# Changes to a minibinder for a macro domain-containing protein

The target is a macro domain-containing protein from Euteleostomi, possibly one domain of a longer chain.

Target sequence: MRHQNGSLTSSCPCLGNTLEKKGGKEFVEAVLELRKKNGPLEVAGAAVSAGHGLPAKFVIHCHSPVWGADKCEELLEKTVKNCLALADDKKLKSIAFPSIGSGRNGFPKQTAAQLILKAISNYFVSTMSSSIKTVYFVLFDSESIGIYVQEMAKLDAN

Starting binder: QSSSNLFYIITLEIKYEDGDKFSFKIYAYPPKRKEPLEIKEFSLPRFLEILENGLKPDAIVLSEGFFDENQ

Folding the sequences together gives this model.
Amino acid sequence: MRHQNGSLTSSCPCLGNTLEKKGGKEFVEAVLELRKKNGPLEVAGAAVSAGHGLPAKFVIHCHSPVWGADKCEELLEKTVKNCLALADDKKLKSIAFPSIGSGRNGFPKQTAAQLILKAISNYFVSTMSSSIKTVYFVLFDSESIGIYVQEMAKLDAN
Amino acid sequence: QSSSNLFYIITLEIKYEDGDKFSFKIYAYPPKRKEPLEIKEFSLPRFLEILENGLKPDAIVLSEGFFDENQ
């Protein structure tokens, strides 16, 4: 597909203007190198780059499944597991998640939250030692907030 | 109910105790000031702003779909 000339500031078709501006040239180069080396991420795949201009030491890039695709629930759990494993490989202490799966990928919000929290719980139960001390969820709507609080309370009760 | 333009940072603290048992702690951080109308969908600019001004995590997770704001 021909690159649109009206998007003159974009040097990476896979990045939007926000990430290009905020991350800077070095972040764009890191993403291009990841794509050259690995190709596009397969569904549930993840890869890590330095954050550069972004407000984190690292960015964990992932490819979330679409709701309704074959094994989509299993693949969302795998996506989360792969992100956590990369953070542990880098010996990171904290990781922030947006609400993955439920936006453009179409997962019902409660289903996505349940699968994400299940994957996190299973990861830390099964992992002998992890550097991760803190997982953040940054949520923007009252429905998602209520769902995550409710689902997390179920985990704490166990 | 009272604040329609809210976001939250929900924090899980991971702790291993007594033979590798672990626990969660939940912290909710409501916005400290009024915001524009409620954002019902993910907003990458807003996500980055919140993190930059507060949390500074070691890693952030972004899906490939989040990189292309033109989709």
């Amino acid at each position: 597909m021909r690159h649109q000339n009206g998007s003159l500031t974009s040097s990476c078709p896979c990045l939007g203007n926000t990430l290009e501006k905020k991350g800077g040239k070095e972040f764009v180069e890191a993403v291009l190198e990841l794509r050259k080396k690995n190709g596009p991420l397969e569904v549930a795949g993840a890869a890590v780059s330095a954050g550069h201009g972004l407000p984190a030491k690292f960015v964990i890039h992932c490819h979330s499944p679409v709701w309704g695709a074959d094994k989509c629930e299993e693949l969302l759990e795998k996506t989360v597991k792969n992100c956590l494993a990369l953070a542990d490989d880098k010996k990171l202490k904290s990781i922030a998640f947006p609400s993955i799966g439920s936006g453009r990928n179409g997962f019902p919000k409660q289903t996505a939250a349940q699968l994400i929290l299940k994957a996190i719980s299973n990861y830390f139960v099964s992992t002998m030692s992890s550097s991760i001390k803190t997982v953040y969820f940054v949520l923007f709507d009252s429905e998602s907030i209520g769902i995550y609080v409710q689902e997390m309370a179920k985990l704490d009760a166990n | 109910q009272s604040s329609s333009n809210l976001f939250y940072i929900i924090t899980l603290e991971i702790k291993y105790e007594d033979g590798d048992k672990f626990s969660f702690k939940i912290y909710a951080y409501p916005p400290k000031r009024k915001e524009p109308l409620e954002i019902k969908e993910f907003s990458l600019p807003r996500f980055l702003e919140i993190l930059e001004n507060g949390l500074k995590p070691d890693a952030i997770v972004l899906s490939e779909g989040f990189f292309d704001e033109n989709q």

All structures here are computer models, and the binding outcomes are predicted from them rather than measured.

1. What happens when binder Leu12 changes to Arg, Ile60 to Val and Leu62 to Gln? Result: The variant is predicted to bind more weakly than the starting design, which remains the current lead. The original residues form backbone hydrogen bonds and hydrophobic contacts: Leu12 in the first strand meets target Val135, Phe137 and Met152, while Ile60 and Leu62 in the third both meet target Val59. Charged Arg and polar Gln may suit these surfaces poorly, but the variant cannot be placed reliably, so its contacts are unknown.

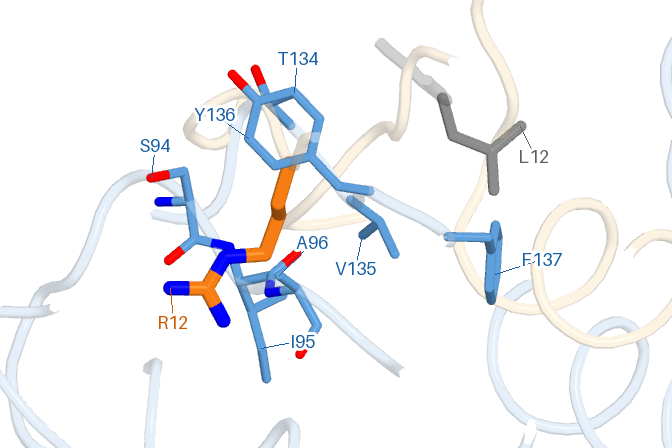
Leu12 to Arg, laid onto the earlier pose near target Val135 and Phe137, with the old side chain gray, the new one orange and target residues blue. Dashes in these pictures mark polar contacts in a single prediction; the discussion ignores those that don't recur across predictions.

2. How does the binder respond to Ile9 to Trp and Phe42 to Trp? Result: The calculation shows little difference, and the current lead stays. In the first strand, Trp9 trades target Tyr136 for Val138. Loop residue Trp42 lies against target Pro98 and Phe140, as Phe did, so the larger rings seem to fit without adding much.

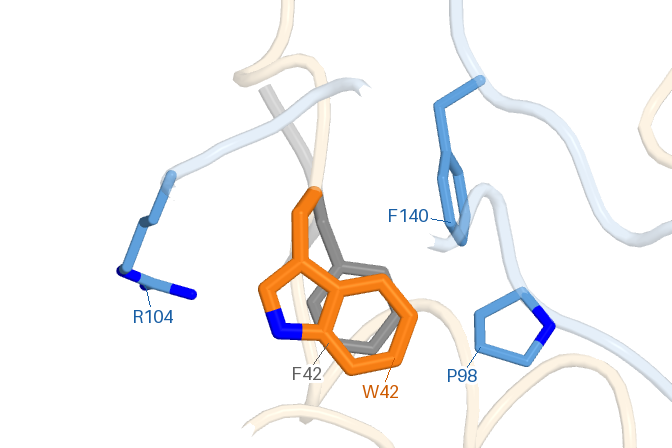
Phe42 to Trp, with target Pro98, Arg104 and Phe140.

3. What does Tyr8 to Trp do in the binder's first strand? Result: The change is expected to be about neutral and is not kept. Either aromatic residue touches target Ile145 and makes a backbone hydrogen bond with target Leu139.

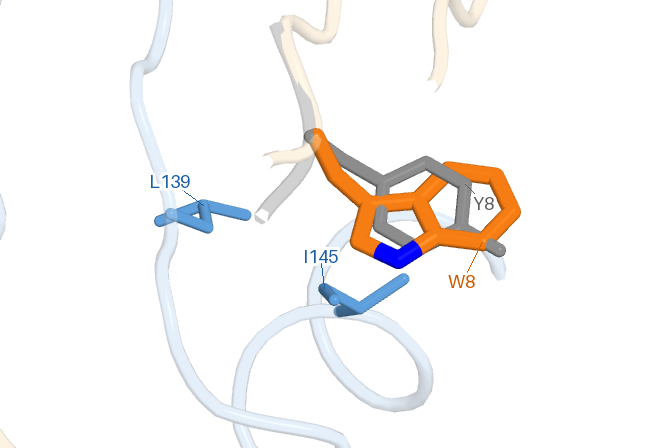
Tyr8 to Trp, with target Leu139 and Ile145.

4. What follows from binder Leu6 to Trp, Ala59 to Val and Glu64 to Ser? Result: Predicted binding is essentially unchanged, as is the current lead. Val59 keeps the third strand's backbone bonds and adds contact with target Val59, Leu92 and Ile95. In the loops, Ser64 loses a backbone bond to target Cys62, and position 6 goes from grazing target Phe140 to having no lasting partner. Gains and losses may cancel.

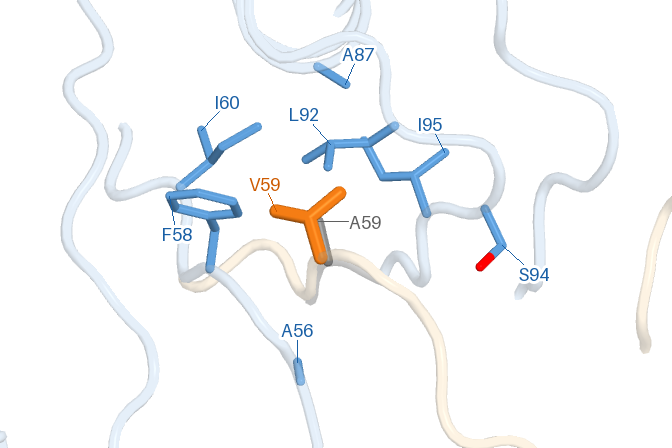
Ala59 to Val, with target Phe58, Ile60, Leu92 and Ile95.

5. How does the binder fare with Ile10 to Thr, Glu52 to Lys and Leu55 to Ile? Result: The calculation has no clear preference, so the current lead stands. Thr10 loses a backbone bond to target Phe137 and most of Ile's hydrophobic contact. In the helix, Lys52 gives up the salt bridge to target Lys22, while Ile55 still meets target Tyr136. The contacts do not explain why these losses cost so little.

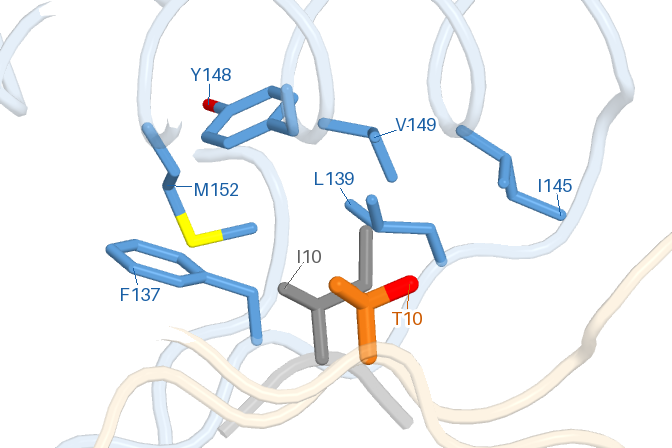
Ile10 to Thr, with target Phe137, Leu139, Ile145 and Met152.

6. What is the effect of binder Thr11 to Glu and Phe47 to Trp? Result: The pair is predicted to stabilize the complex, and this variant becomes the current lead. In the helix, Trp47 keeps Phe's contacts with target Phe97, Pro98, Val138 and Phe140 and also reaches Ala96. In the first strand, Glu11 adds target Thr134 to its contact with Tyr136. The larger ring plausibly fills its hydrophobic site better, though either change could be responsible.

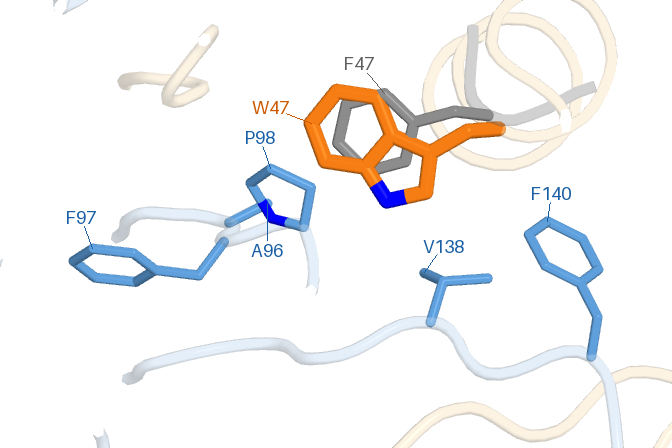
Phe47 to Trp, with target Ala96, Phe97, Pro98, Val138 and Phe140.

7. What comes of binder Leu44 to Val, Leu48 to Ile and Glu69 to Lys? Result: The changes are expected to hurt greatly and are dropped. Val44 keeps target Leu19 but loses Thr18. Ile48 shifts from target Pro55 to Thr18, Leu19, Lys22 and Leu54, and position 69 has no stable partner before or after. Val and Ile branch close to the backbone and suit helices less well than Leu, which may unsettle this one.

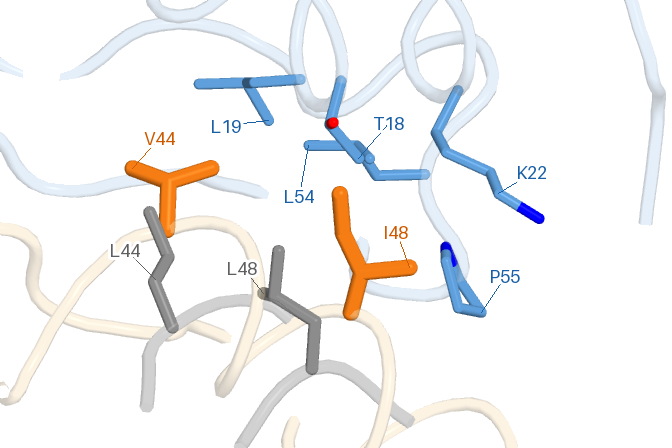
Leu48 to Ile and Leu44 to Val, with target Thr18, Leu19, Lys22, Leu54 and Pro55.

8. How do binder Tyr8 to His, Tyr16 to Lys and Trp47 to Tyr compare with the current lead? Result: The variant is disfavored by the calculation and set aside. His8 retains Tyr's contacts, and Tyr47 keeps most of Trp's while hydrogen bonding to the backbone of target Ala96. Loop residue Tyr16 touches and hydrogen bonds to target Ser130 and Ile132, whereas Lys only brushes target Met128. That loss is a plausible cause, though it is not tested alone.

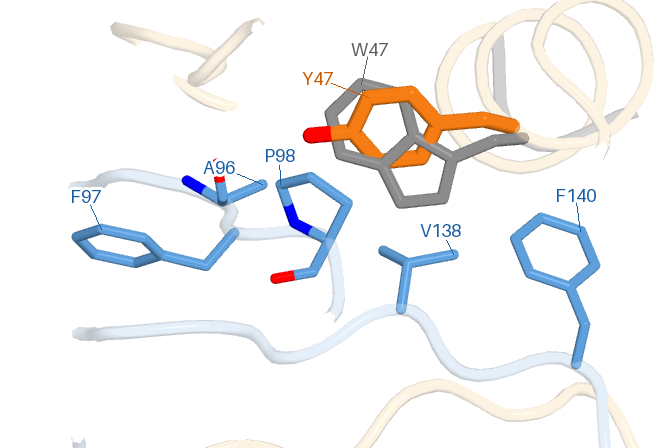
Trp47 to Tyr, with target Ala96, Phe97, Pro98, Val138 and Phe140.

9. What do binder Phe24 to Tyr, Leu62 to Ile and Phe66 to Glu do together? Result: The variant is predicted to bind more tightly and takes over as the current lead. Strand residues Tyr24 and Ile62 keep their predecessors' contacts, with target Met152 and with target Leu19 and Val59, respectively. In the binder's tail, Phe66 lies against target Val31 and His61, but Glu66 settles elsewhere, hydrogen bonding to target Ser64 and the backbone from Gly101 to Arg104. Glycine-rich loops often cradle a negative charge with their backbone NH groups, making Glu66 a likely but unproven source of the gain.

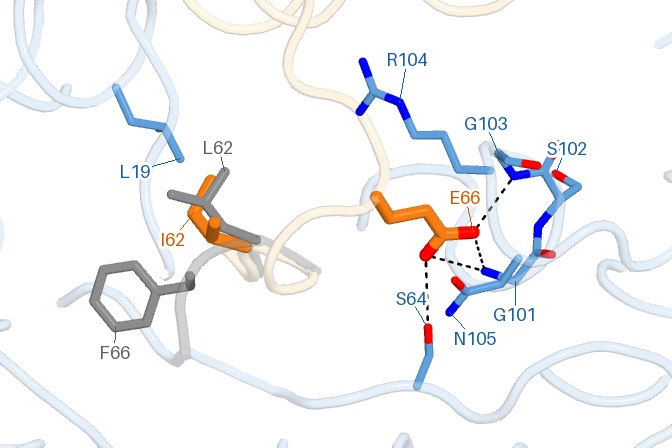
Phe66 to Glu and Leu62 to Ile, with the old binder laid onto the new pose, beside target Leu19, Ser64 and Gly101 through Asn105.

10. What happens with binder Ile10 to Leu and Pro45 to Glu? Result: The pair is predicted to destabilize the complex and is not adopted. Leu10 keeps its backbone bond to target Phe137 but loses Leu139 and Ile145. In the helix, Glu45 only skims target Thr18, where Pro rests. Since variant 5 tolerates Thr10, the lost contacts at position 10 may not be the explanation.

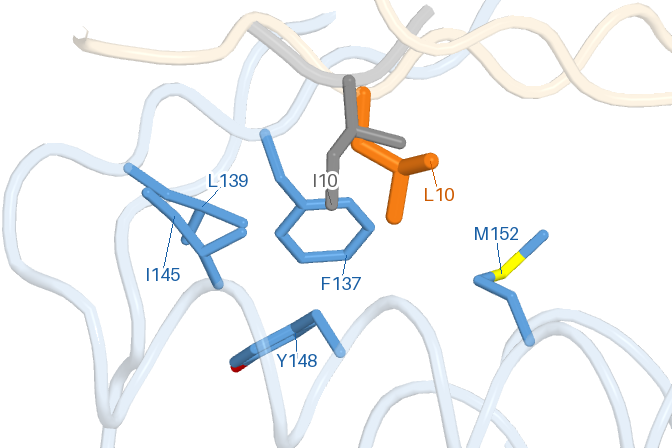
Ile10 to Leu, with target Phe137, Leu139, Ile145, Tyr148 and Met152.

11. What does Glu41 to Lys do in the loop before the binder's helix? Result: This change is expected to help, and the variant becomes the current lead. Glu41 has only glancing contact with target Phe140, and Lys41 has no consistent partner. Elsewhere, binder Lys21 and Phe22 gain contact with target Phe124. The benefit may be indirect, since contacts at position 41 do not explain it.

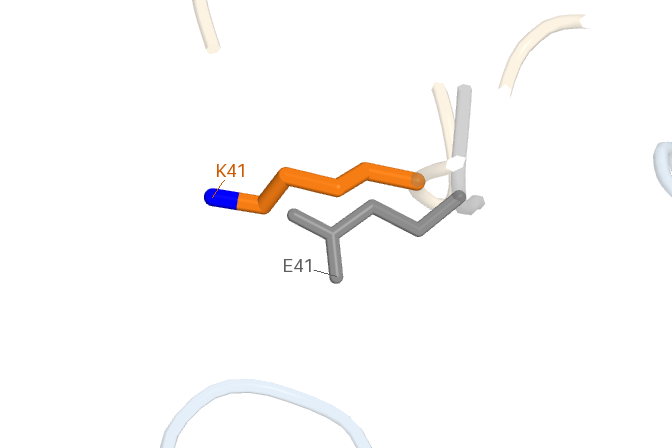
Glu41 to Lys, with no target residue close enough to be drawn.

12. How does Ile14 to Pro affect the binder's first strand? Result: Much weaker binding is predicted, so Ile14 stays. Ile touches target Phe124 and Lys133 and forms a backbone hydrogen bond with Lys133. Pro keeps only the Phe124 contact, and neighboring binder Tyr16 lets go of target Ser130. Proline has no backbone NH to donate, which probably disrupts the strand pairing.

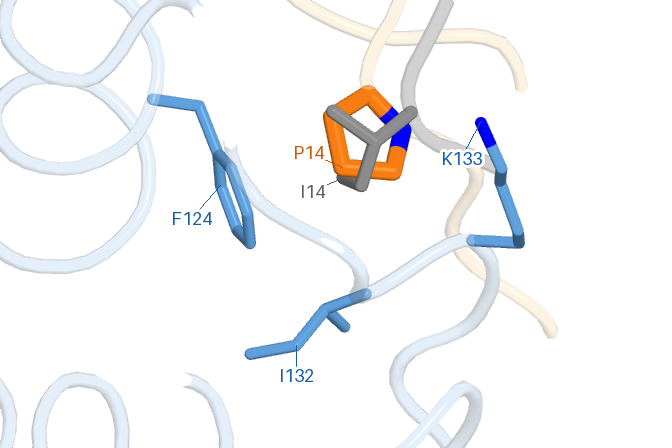
Ile14 to Pro, with target Phe124, Ile132 and Lys133.

13. What if binder Ile14 to Pro is combined with Trp47 to Tyr? Result: The calculation strongly disfavors the pair, and neither change is kept. Pro14 touches both target Phe124 and Lys133 here, yet still lacks the backbone bond. Tyr47 hydrogen bonds to the backbone of target Ala96 but loses Phe140. Pro14 alone carries a large predicted penalty, so Tyr47's share is unclear.

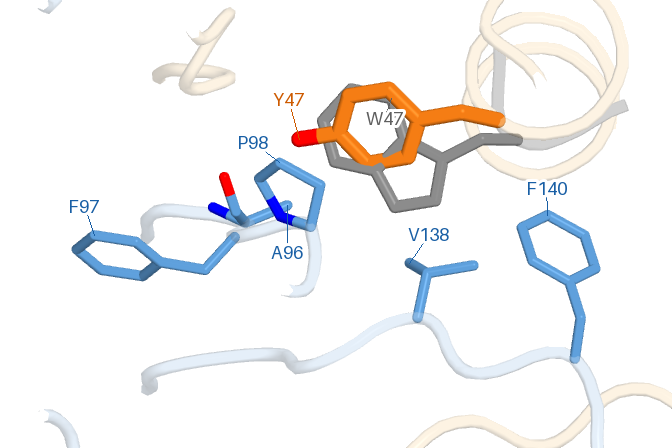
Trp47 to Tyr, with target Ala96, Phe97, Pro98, Val138 and Phe140.

14. What if binder Ile14 to Pro is paired with Leu55 to Val? Result: The variant is predicted to destabilize the complex severely, leaving the current lead in place. Val55 meets target Tyr136 just as Leu does. Pro14 again lacks the backbone bond to target Lys133, a loss shared by all the Pro14 variants and the likeliest cause.

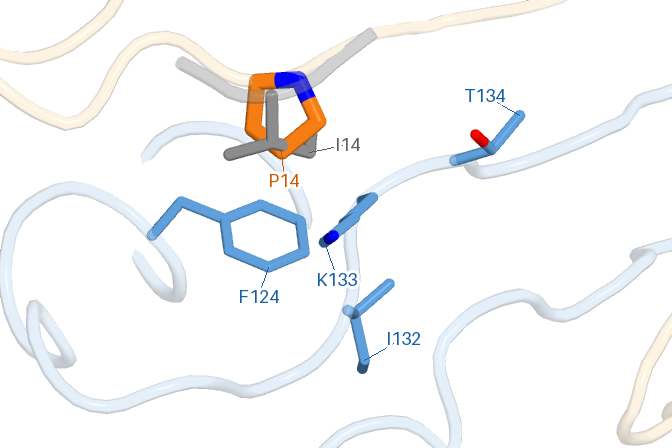
Ile14 to Pro, with target Phe124, Ile132, Lys133 and Thr134.

15. What does Ile60 to Leu do in the binder's third strand? Result: The change is expected to hurt badly and is discarded. Backbone bonds to target Phe58 and Ile60 survive, but side-chain contacts with target Leu54, Ala56 and Val59 disappear. The two side chains are the same size, so shape seems to matter: Ile branches nearer the backbone, which also suits a strand.

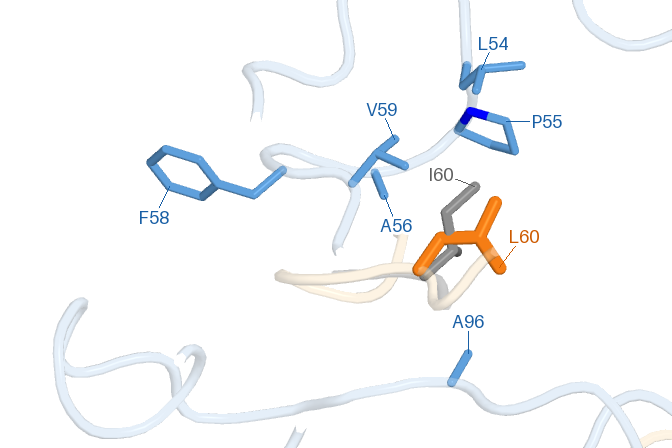
Ile60 to Leu, with target Leu54, Ala56, Phe58 and Val59.

16. How does the binder fare with Glu17 to Lys, Phe22 to Met and Ile60 to Leu? Result: It is predicted to bind far more weakly, and the current lead holds. Loop position 17 has no regular partner either way. In the second strand, Met22 keeps target Ser121 and Phe124 but loses Leu155. Leu60 now touches target Pro55, Ala56 and Val59 but again misses Leu54, suggesting that nearby contacts cannot replace Ile's particular fit.

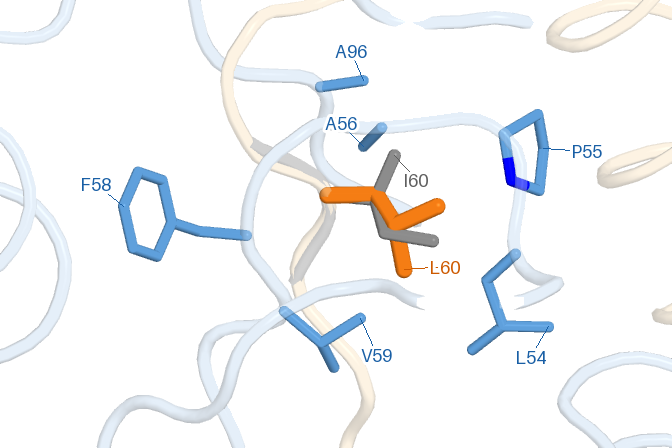
Ile60 to Leu, with target Leu54, Pro55, Ala56 and Val59.

17. What follows from binder Ile26 to Arg and Ser63 to Pro? Result: The variant is disfavored by the calculation and is not carried forward. In the second strand, Arg26 leaves target Ile145 for Val149 and Met152, bringing a charge near hydrophobic residues. In the third, Pro63 trades Ser's hydrogen bond to target Ser64 and contact with Ile100 for contact with Pro98. Either change could account for the decline.

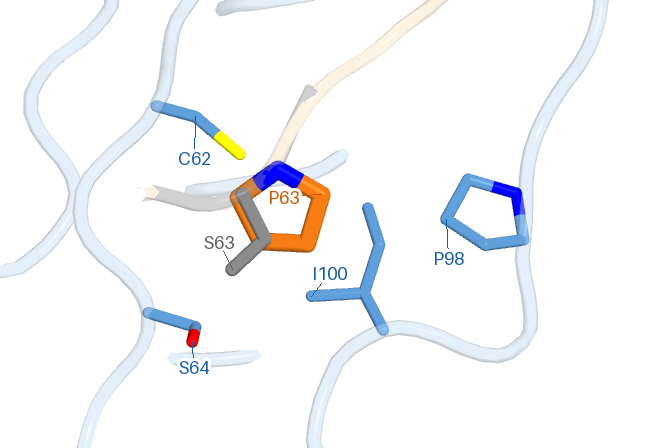
Ser63 to Pro, with target Cys62, Ser64, Pro98 and Ile100.

The best design overall is variant 11, carrying Thr11 to Glu, Phe24 to Tyr, Glu41 to Lys, Phe47 to Trp, Leu62 to Ile and Phe66 to Glu. It is predicted to bind much more tightly than the starting binder, and its interface is modeled with confidence.

Final binder: QSSSNLFYIIELEIKYEDGDKFSYKIYAYPPKRKEPLEIKKFSLPRWLEILENGLKPDAIVISEGEFDENQ

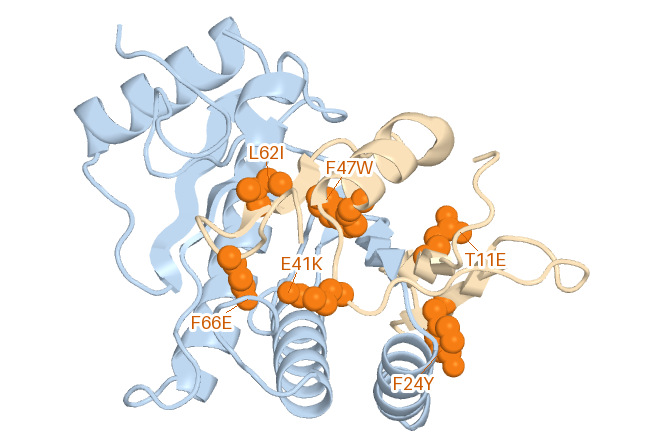
The whole final complex, with the target pale blue, the binder pale orange and side chains that differ from the start as orange spheres.

For this target, the predictions favor a binder whose strands pair with the target's backbone: binder positions 8 to 14 along target Lys133 to Leu139, and binder positions 58 to 64 between target Lys57 to Cys62 and Ser94 to Ala96. The clearest preferences, from single changes, are Ile over Pro at binder position 14, Ile over Leu at 60, and Lys over Glu at 41, the last without an evident direct contact.

Grouped changes suggest hydrophobic binder residues at 12 and 62, Leu at 44 and 48, a large aromatic at 47 against target Ala96 to Pro98, Val138 and Phe140, Tyr at 16 beside target Ser130, and Glu at 66 in the target's glycine-rich loop. The calculation favors avoiding proline in the pairing strands and, less certainly, charges against hydrophobic surfaces and Val or Ile in place of the helix's Leu44 and Leu48. Extra bulk at binder positions 8, 9 and 42 brings no predicted gain.